Interviewer: The target is a DUF5680 domain-containing protein from a Chloroflexota bacterium, possibly just one domain of it: MMQLPIPEIELSRFLVEAKNATYASGTDQYSVPAALPASHQLEYQQGDLSYKDIYFGGLAFIGVETVYFSGKPIWGMSYYGTVLPGSGETQLAGMPPFLKAALRELPREAPYRGPESFQQGDYRYANEIHGQFSQFHGTEIIYHKEQAIYQLHYSGGVIR

The starting design is an 82-residue minibinder: MEFELLDVNIFSKDKIVNFVFRSKKTGKVYAFNFELKKNGKVSVYLEDVLEGEEVPITEEFLEAYEDLYEEYKEIKEKEFEN

The predicted pose of the binder on its target:
């Protein structure tokens, strides 16, 4: 059984830093040429740790985040997210900046997506988190005026 | 060439303003997202809402923003009077 080559708290700190860096940028500063056709890829590196996120789609999207230590994958998370039926254009228009704001509040003890709850204006974010850093899954939902407009499922853990 | 203001979302905690508008020519819905960063600089990002993709900010869109902002100010001035 392969153990993490670094403490979980250091990996968690790196994940928070990497996700904030990619969501803190106002441009494609961390965007790189993608390894797969018709995908988008983001990368962030500090020392021996690197973070890569590759995804496809827009209103419905699928992707994978991976953390590498000295070139070897050690942790990952897959996700599928989609806007929900019945969502109006103006409801969806405010969702990306709201989601960005919610994801900036990701908890260090569970740095997968956003916090268990977060709200600004008419938008509310909820994240049901299950499992542990080594093996986890969950569901995030965004509501607008208490109508569910977006949902994402995720799962992941250590890679060995 | 002509745009209609649909909504303005203000996320005060994160200092983000979201201007939602439609092209009357094409019917497409866009959103300008403005964020005041901690260093005092404003970042801007334009999205095609139904494609879920960032689009380049051309002069046409910058001119659209100027018109939409004036319309927003008029709406807020009228609300303040009441």
């Amino acid at each position: 059984m392969m153990q993490l080559p670094i403490p979980e708290i250091e990996l968690s700190r790196f994940l928070v830093e990497a996700k904030n860096a990619t969501y803190a940028s106002g441009t494609d500063q961390y965007s790189v040429p993608a390894a797969l056709p018709a995908s988008h890829q983001l990368e962030y590196q500090q020392g021996d740790l690197s973070y890569k996120d590759i995804y496809f789609g827009g209103l419905a999207f699928i992707g994978v985040e991976t953390v590498y230590f000295s070139g070897k994958p050690i942790w990952g998370m897959s996700y599928y997210g989609t806007v929900l039926p019945g969502s109006g254009e103006t409801q969806l228009a405010g969702m990306p900046p709201f989601l960005k704001a919610a994801l900036r509040e990701l908890p260090r003890e569970a740095p997968y997506r956003g916090p268990e709850s977060f709200q600004q204006g008419d938008y509310r974010y909820a994240n049901e988190i299950h499992g542990q850093f080594s093996q986890f899954h969950g569901t995030e939902i965004i509501y607008h005026k208490e109508q569910a407009i977006y949902q994402l499922h995720y799962s992941g853990g250590v890679i060995r | 060439m002509e745009f209609e203001l649909l909504d303005v979302n203000i996320f005060s905690k994160d200092k983000i303003v979201n201007f939602v508008f439609r092209s009357k020519k094409t019917g497409k819905v866009y959103a300008f997202n403005f964020e005041l960063k901690k260093n005092g600089k404003v970042s801007v990002y334009l999205e095609d809402v139904l494609e879920g993709e960032e689009v380049p900010i051309t002069e046409e869109f910058l001119e659209a923003y100027e018109d939409l902002y004036e319309e927003y100010k008029e709406i807020k001035e009228k609300e303040f009077e009441n």

Where do they meet?

Designer: The binder lays its strands and loops against a helical stretch of the target that includes E89, T90, L92, A93, P97, F98, A101 and R104, and reaches Q120 and Y123 on a target strand. All the structures and outcomes here are model predictions, untested by experiment. Each design is compared with the baseline, the best one so far.

Interviewer: Binder E2 has no lasting contact with the target. After E2K, how well is the design expected to bind?

Designer: Probably better than before, so E2K enters the baseline. The lysine makes no lasting contact either, leaving the gain unexplained by the interface.

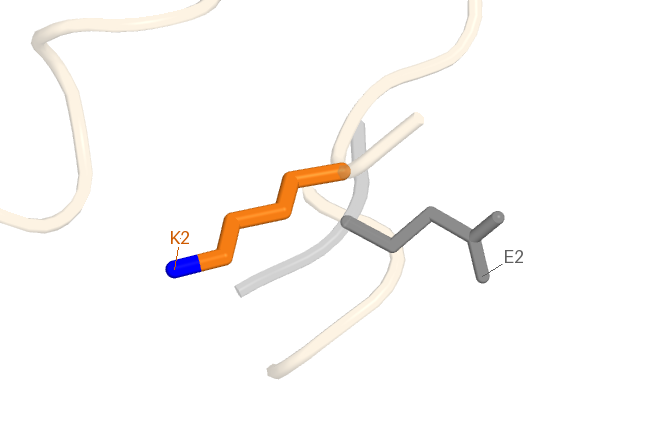
E2K, with no target residue near enough to draw; close-ups show old side chains in gray, new ones in orange and target residues in blue. These views use one predicted model apiece and draw its polar contacts as dashes; the discussion ignores those that don't recur across predictions.

Interviewer: In D7S/R22E, binder D7 grazes target T90 and R22 forms a salt bridge with target E89. Is this a worse binder than the baseline?

Designer: Yes, far worse in the prediction, with no reliable placement on the target. An acid facing E89 plausibly turns attraction into repulsion, though D7S may contribute.

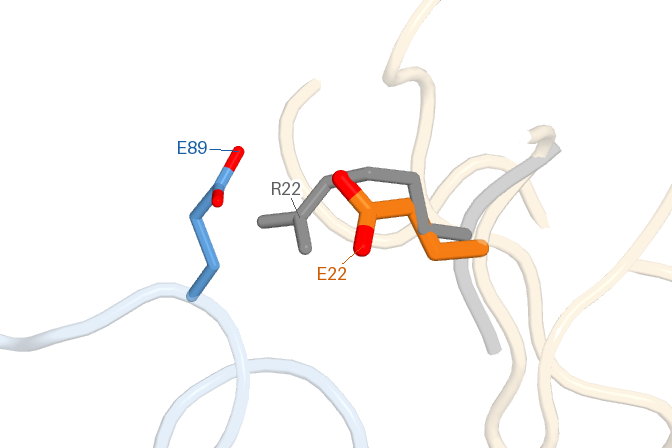
R22E with target E89.

Interviewer: Binder E47 rests against target P96, and V49 against L92 and A93. Is E47S/V49A a predicted gain in affinity?

Designer: No, modelled affinity falls. S47 loses P96, while A49 keeps A93 but trades L92 for E89. Target T90 meets binder D7 in place of L6. Shorter side chains probably cover this nonpolar patch less well, but I can't separate the mutations.

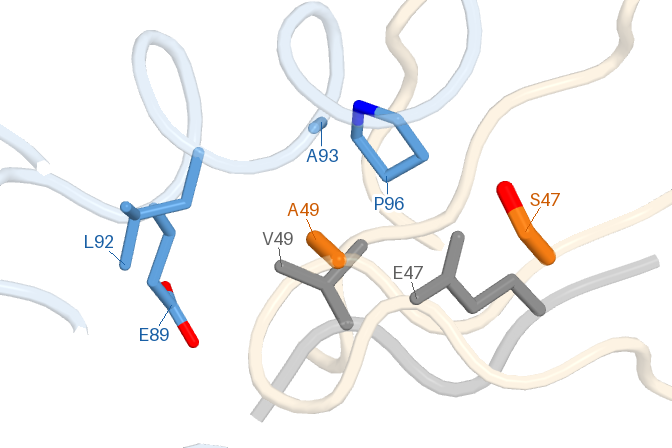
V49A and E47S with target E89, L92, A93 and P96.

Interviewer: Binder S12 has a backbone hydrogen bond to target Q120, and V29 sits against E89. Tell me whether S12V/V29I affects binding.

Designer: It seems to: predicted binding weakens greatly. V12 only brushes Q120, and although I29 still meets E89, binder R22 loses its salt bridge there. Losing those polar links may be the cost, and either mutation could be responsible.

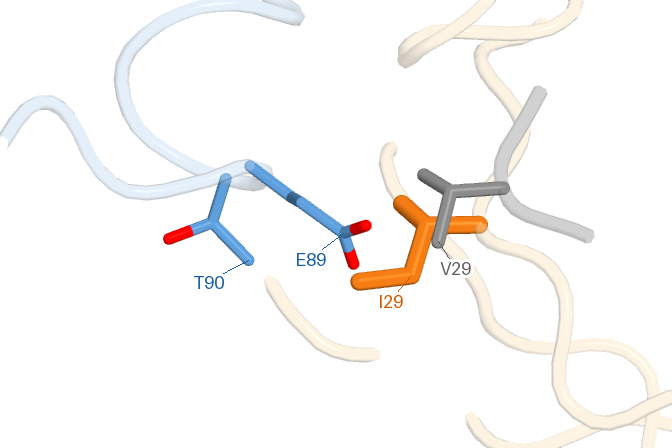
V29I with target E89 and T90.

Interviewer: Binder F11 nestles among target P97, F98, Q120 and Y123. K37 hydrogen-bonds to the backbone of target S25, near the like charge of R104. Does F11M/K37N hurt binding?

Designer: Yes, severely in the model, which finds no convincing bound arrangement. Methionine may fill that aromatic pocket less well than a flat ring, and asparagine may fall short of S25. Neither is assessed alone.

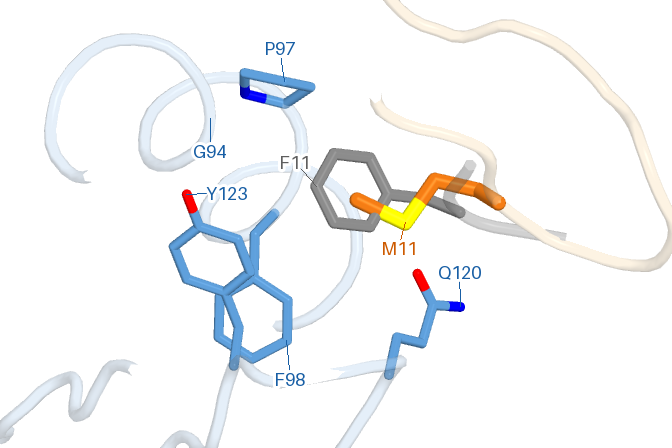
F11M with target G94, P97, F98, Q120 and Y123.

Interviewer: Take binder D7, with its light touch on target T90. After D7N, how well should the design bind?

Designer: Probably about as well as before, so the baseline stays. N7 has no persistent contact, which suggests that the charge and that light touch matter little.

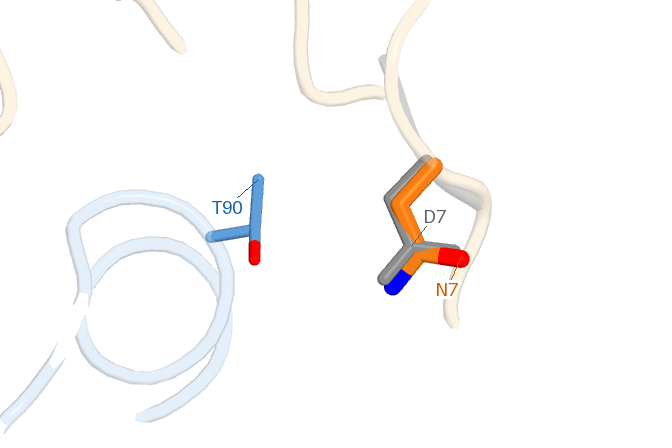
D7N with target T90.

Interviewer: D67, in the binder's helix, makes no regular contact with the target. Is the design a worse binder after D67V?

Designer: Yes, it is predicted to bind worse. V67 also stays off the interface, and binder V49 gains a contact with target E89. Neither explains the decline.

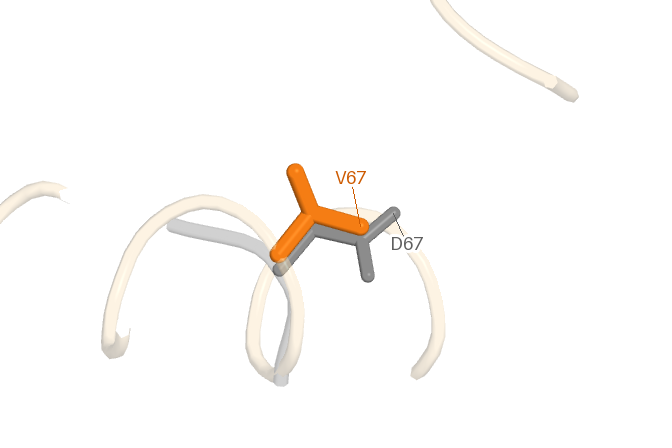
D67V, with no target residue near enough to draw.

Interviewer: K76 is in the same helix, also without a lasting target contact. Is K76A expected to raise affinity?

Designer: No, it lowers computed affinity. The alanine remains out of contact, while binder V20 loses its hold on target T90. Any effect is presumably indirect.

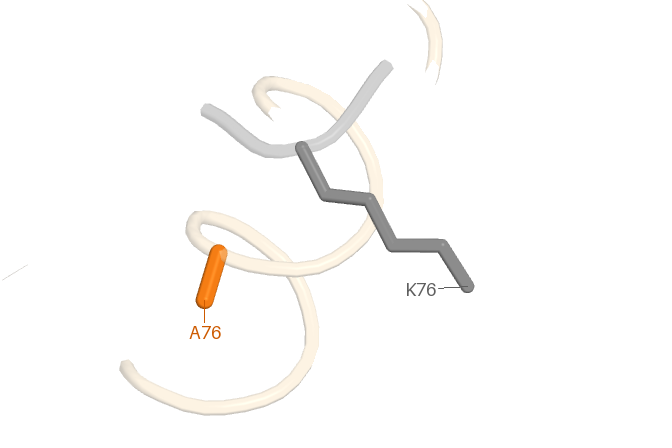
K76A, with no target residue near enough to draw.

Interviewer: L50, in a binder loop, leans on target E89. Tell me whether L50N affects binding.

Designer: It seems to: modelled binding weakens sharply, and the binder has no dependable position. Glutamate has a nonpolar stem beneath its charge, and leucine probably covers that better than a small, polar asparagine can.

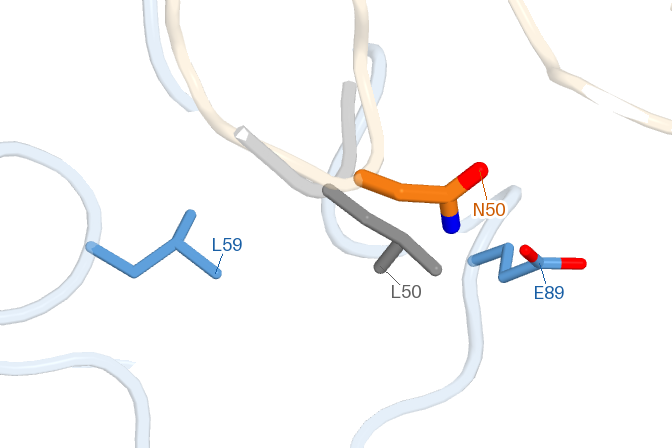
L50N with target L59 and E89.

Interviewer: Binder V29 lies against that same glutamate. Does V29Q hurt binding?

Designer: Yes, badly in the prediction, again without a credible complex. Valine is compact, nonpolar and well suited to a strand, so the longer, polar glutamine may disturb both the strand and its fit against target E89.

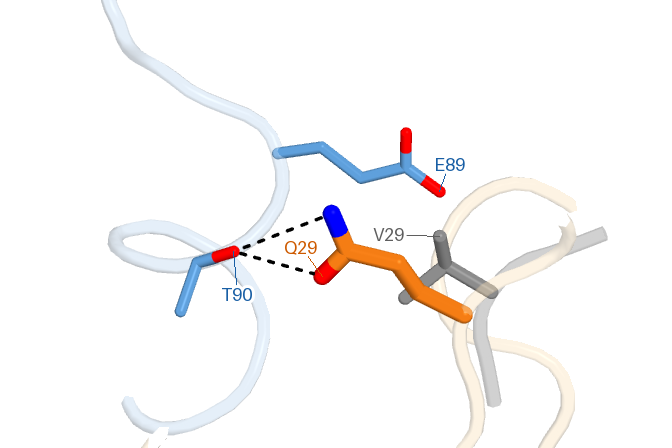
V29Q with target E89 and T90.

Interviewer: Binder D7 skims target T90, and E47 lies against P96. After D7N/E47K, how well does the model expect it to bind?

Designer: Probably less well than before. N7 has no lasting contact, and K47 only grazes P96. D7N alone is about neutral on this baseline, which points to E47K, perhaps through its looser fit or reversed charge.

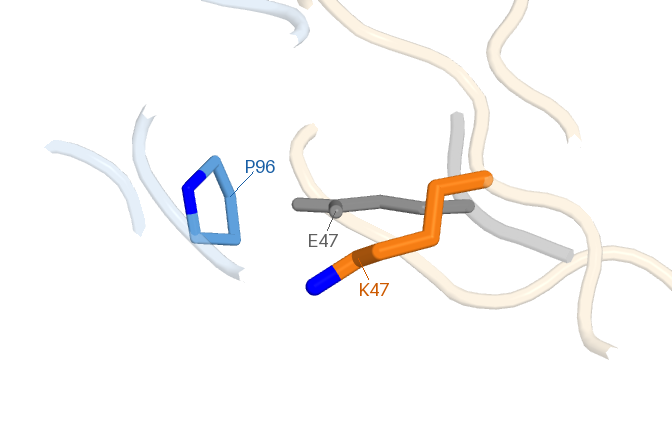
E47K with target P96.

Interviewer: V29E/V49L changes the binder valine beside target E89 and the one against L92 and A93. Is this a worse binder than the baseline?

Designer: Yes, much worse by prediction, with no trustworthy docking. E29 would put an acid beside an acid, and L49 may crowd the target helix. Either could account for it.

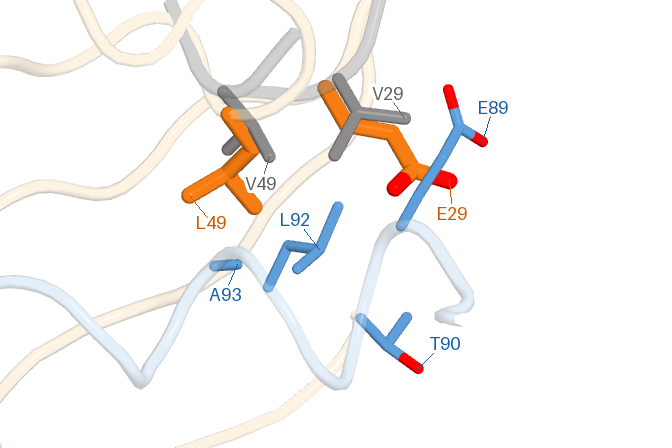
V49L and V29E with target E89, T90, L92 and A93.

Interviewer: Binder D14 touches target A101, forms a salt bridge with R104 and hydrogen-bonds to Q120. Y45 has no sustained contact. Is D14S/Y45T a predicted gain in affinity?

Designer: Yes, predicted affinity improves, and both join E2K in the baseline. S14 gives up A101 and R104 but bonds to Q120 through both backbone and side chain, and binder K13 gains a hydrogen bond to the backbone of target Q119. Binder S12 loses its bond to Q120, E47 leaves P96, and T45 stays out of contact. Serine may seat the loop better against the target strand, although Y45T could share the credit.

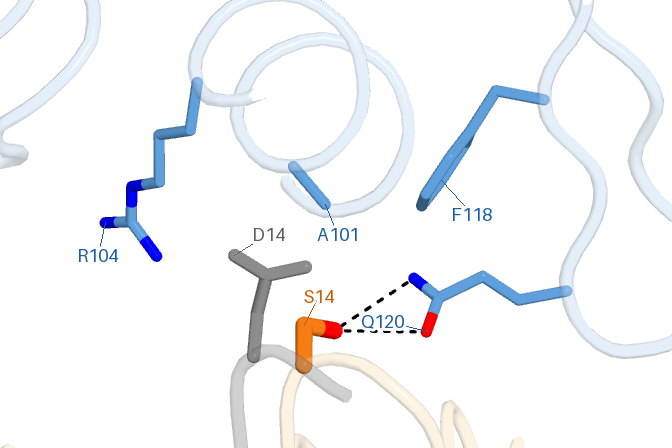
D14S with target A101, R104, F118 and Q120.

Interviewer: Binder V20 sits against target T90 and A93, and V29 against E89. Tell me whether V20Y/V29I affects binding.

Designer: It seems to: computed binding drops steeply, and no bound position is convincing. Tyrosine is probably too bulky so close to the helix. But both designs containing V29I fare very poorly, so I can't blame tyrosine alone.

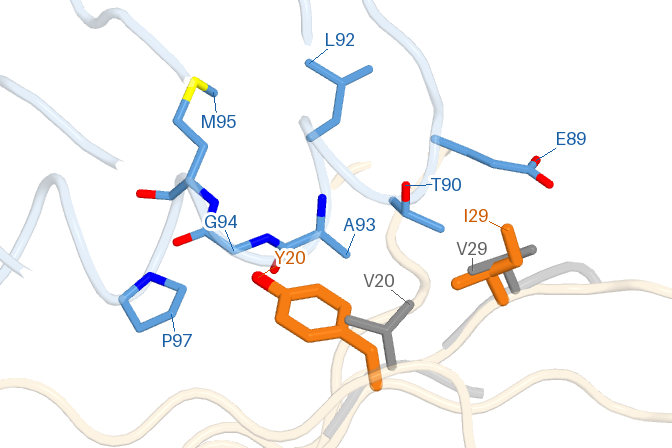
V20Y and V29I with nearby target residues including E89, T90 and A93.

Interviewer: Binder S14 has its hydrogen bonds to target Q120, and A31 just reaches A93. Does S14I/A31M hurt binding?

Designer: Yes, the predicted loss is large, and the binder's placement becomes uncertain. Isoleucine cannot make serine's side-chain hydrogen bond, and methionine may lack room beside A93. Their shares are unknown.

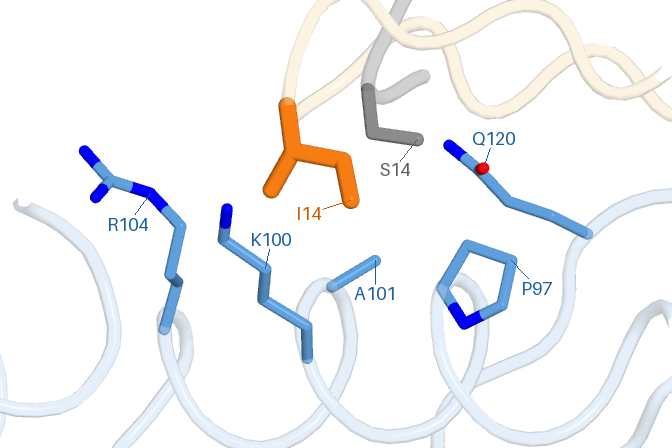
S14I with target P97, K100, A101, R104 and Q120.

Interviewer: Neither binder N39, in a loop, nor D67 keeps a contact with the target. After N39D/D67V, how well should it bind?

Designer: Probably about as well as before, and neither is kept. Both positions remain off the interface. D67V alone is unfavorable on the earlier baseline, so N39D or the changed background may offset it, but the contacts don't say.

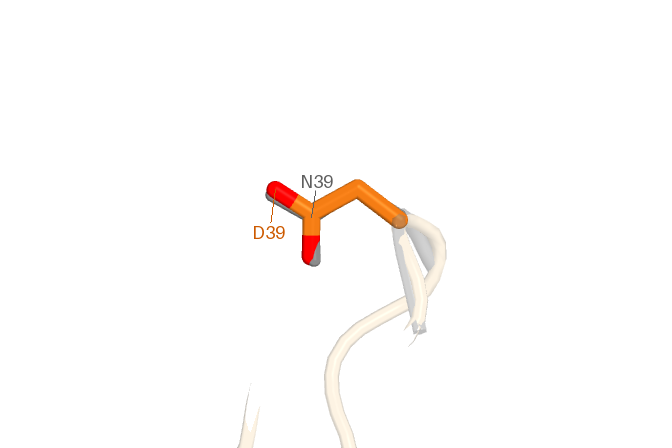
N39D, with no target residue near enough to draw.

Interviewer: Binder D7 brushes target T90, and I16 presses against P97. Is the design a worse binder after D7N/I16V?

Designer: No, it is predicted to bind better, and both mutations enter the baseline. N7 has no lasting contact, and V16 only skims P97. D7N's earlier neutrality hints at I16V, whose smaller side chain might ease the fit around the proline, but I16V is never assessed alone.

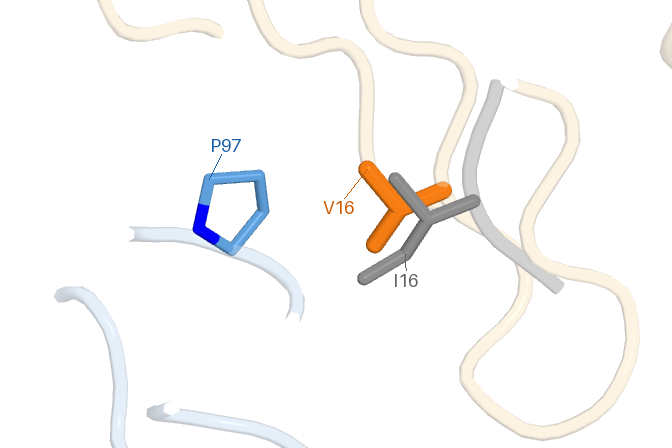
I16V with target P97.

Interviewer: Binder N9 lightly touches target G94 and Y123. Is N9D expected to increase affinity?

Designer: No, it greatly reduces modelled affinity and leaves no reliable complex, so the baseline stands. The shape hardly changes, so the likely cost is a partly buried charge or the loss of the amide's ability to donate hydrogen bonds.

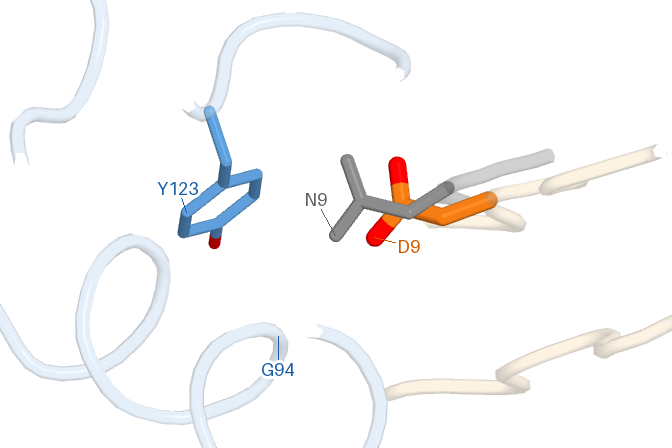
N9D with target G94 and Y123.

Interviewer: Which design is best overall?

Designer: The one carrying E2K/D7N/D14S/I16V/Y45T, predicted to bind far better than the start, with a confidently modelled interface.

Its sequence is: MKFELLNVNIFSKSKVVNFVFRSKKTGKVYAFNFELKKNGKVSVTLEDVLEGEEVPITEEFLEAYEDLYEEYKEIKEKEFEN

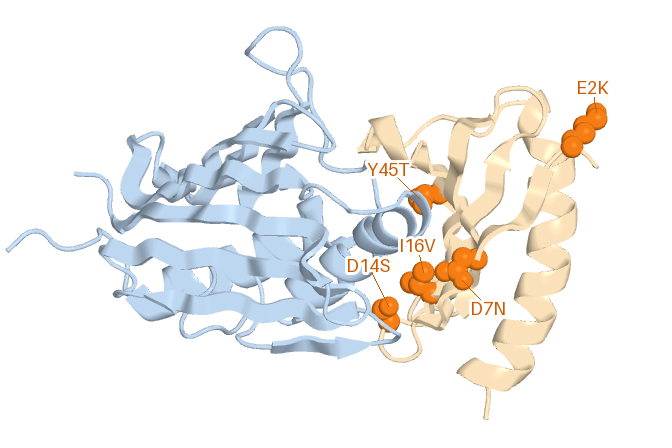
The final complex, with the target in pale blue, the binder in pale orange and side chains that differ from the start as orange spheres.

Interviewer: What does this target want from a binder?

Designer: The predictions favor a close, mostly nonpolar fit along the target helix. Binder V20 covers target T90 and A93, L6 meets T90, and V49 covers L92 and A93. The ring of F11 sits among target G94, P97, F98, Q120 and Y123. Around target E89, they favor compact V29 and hydrophobic L50, with the positive R22 answering its charge.

Polar links complete the site. A small hydrogen-bonding residue at binder position 14 appears to suit target Q120, alongside K13 bonding to the backbone of Q119. Binder N18 bonds to the backbone of target A93, K37 to that of S25, and E35 pairs with R104, though those links are not probed individually.

The predictions argue most directly against an acid at binder position 9, glutamine at 29 and asparagine at 50. Paired mutations also caution against acids facing target E89, extra bulk at binder positions 20, 29, 31 and 49, trimming V49, lysine at 47 and replacing F11's ring.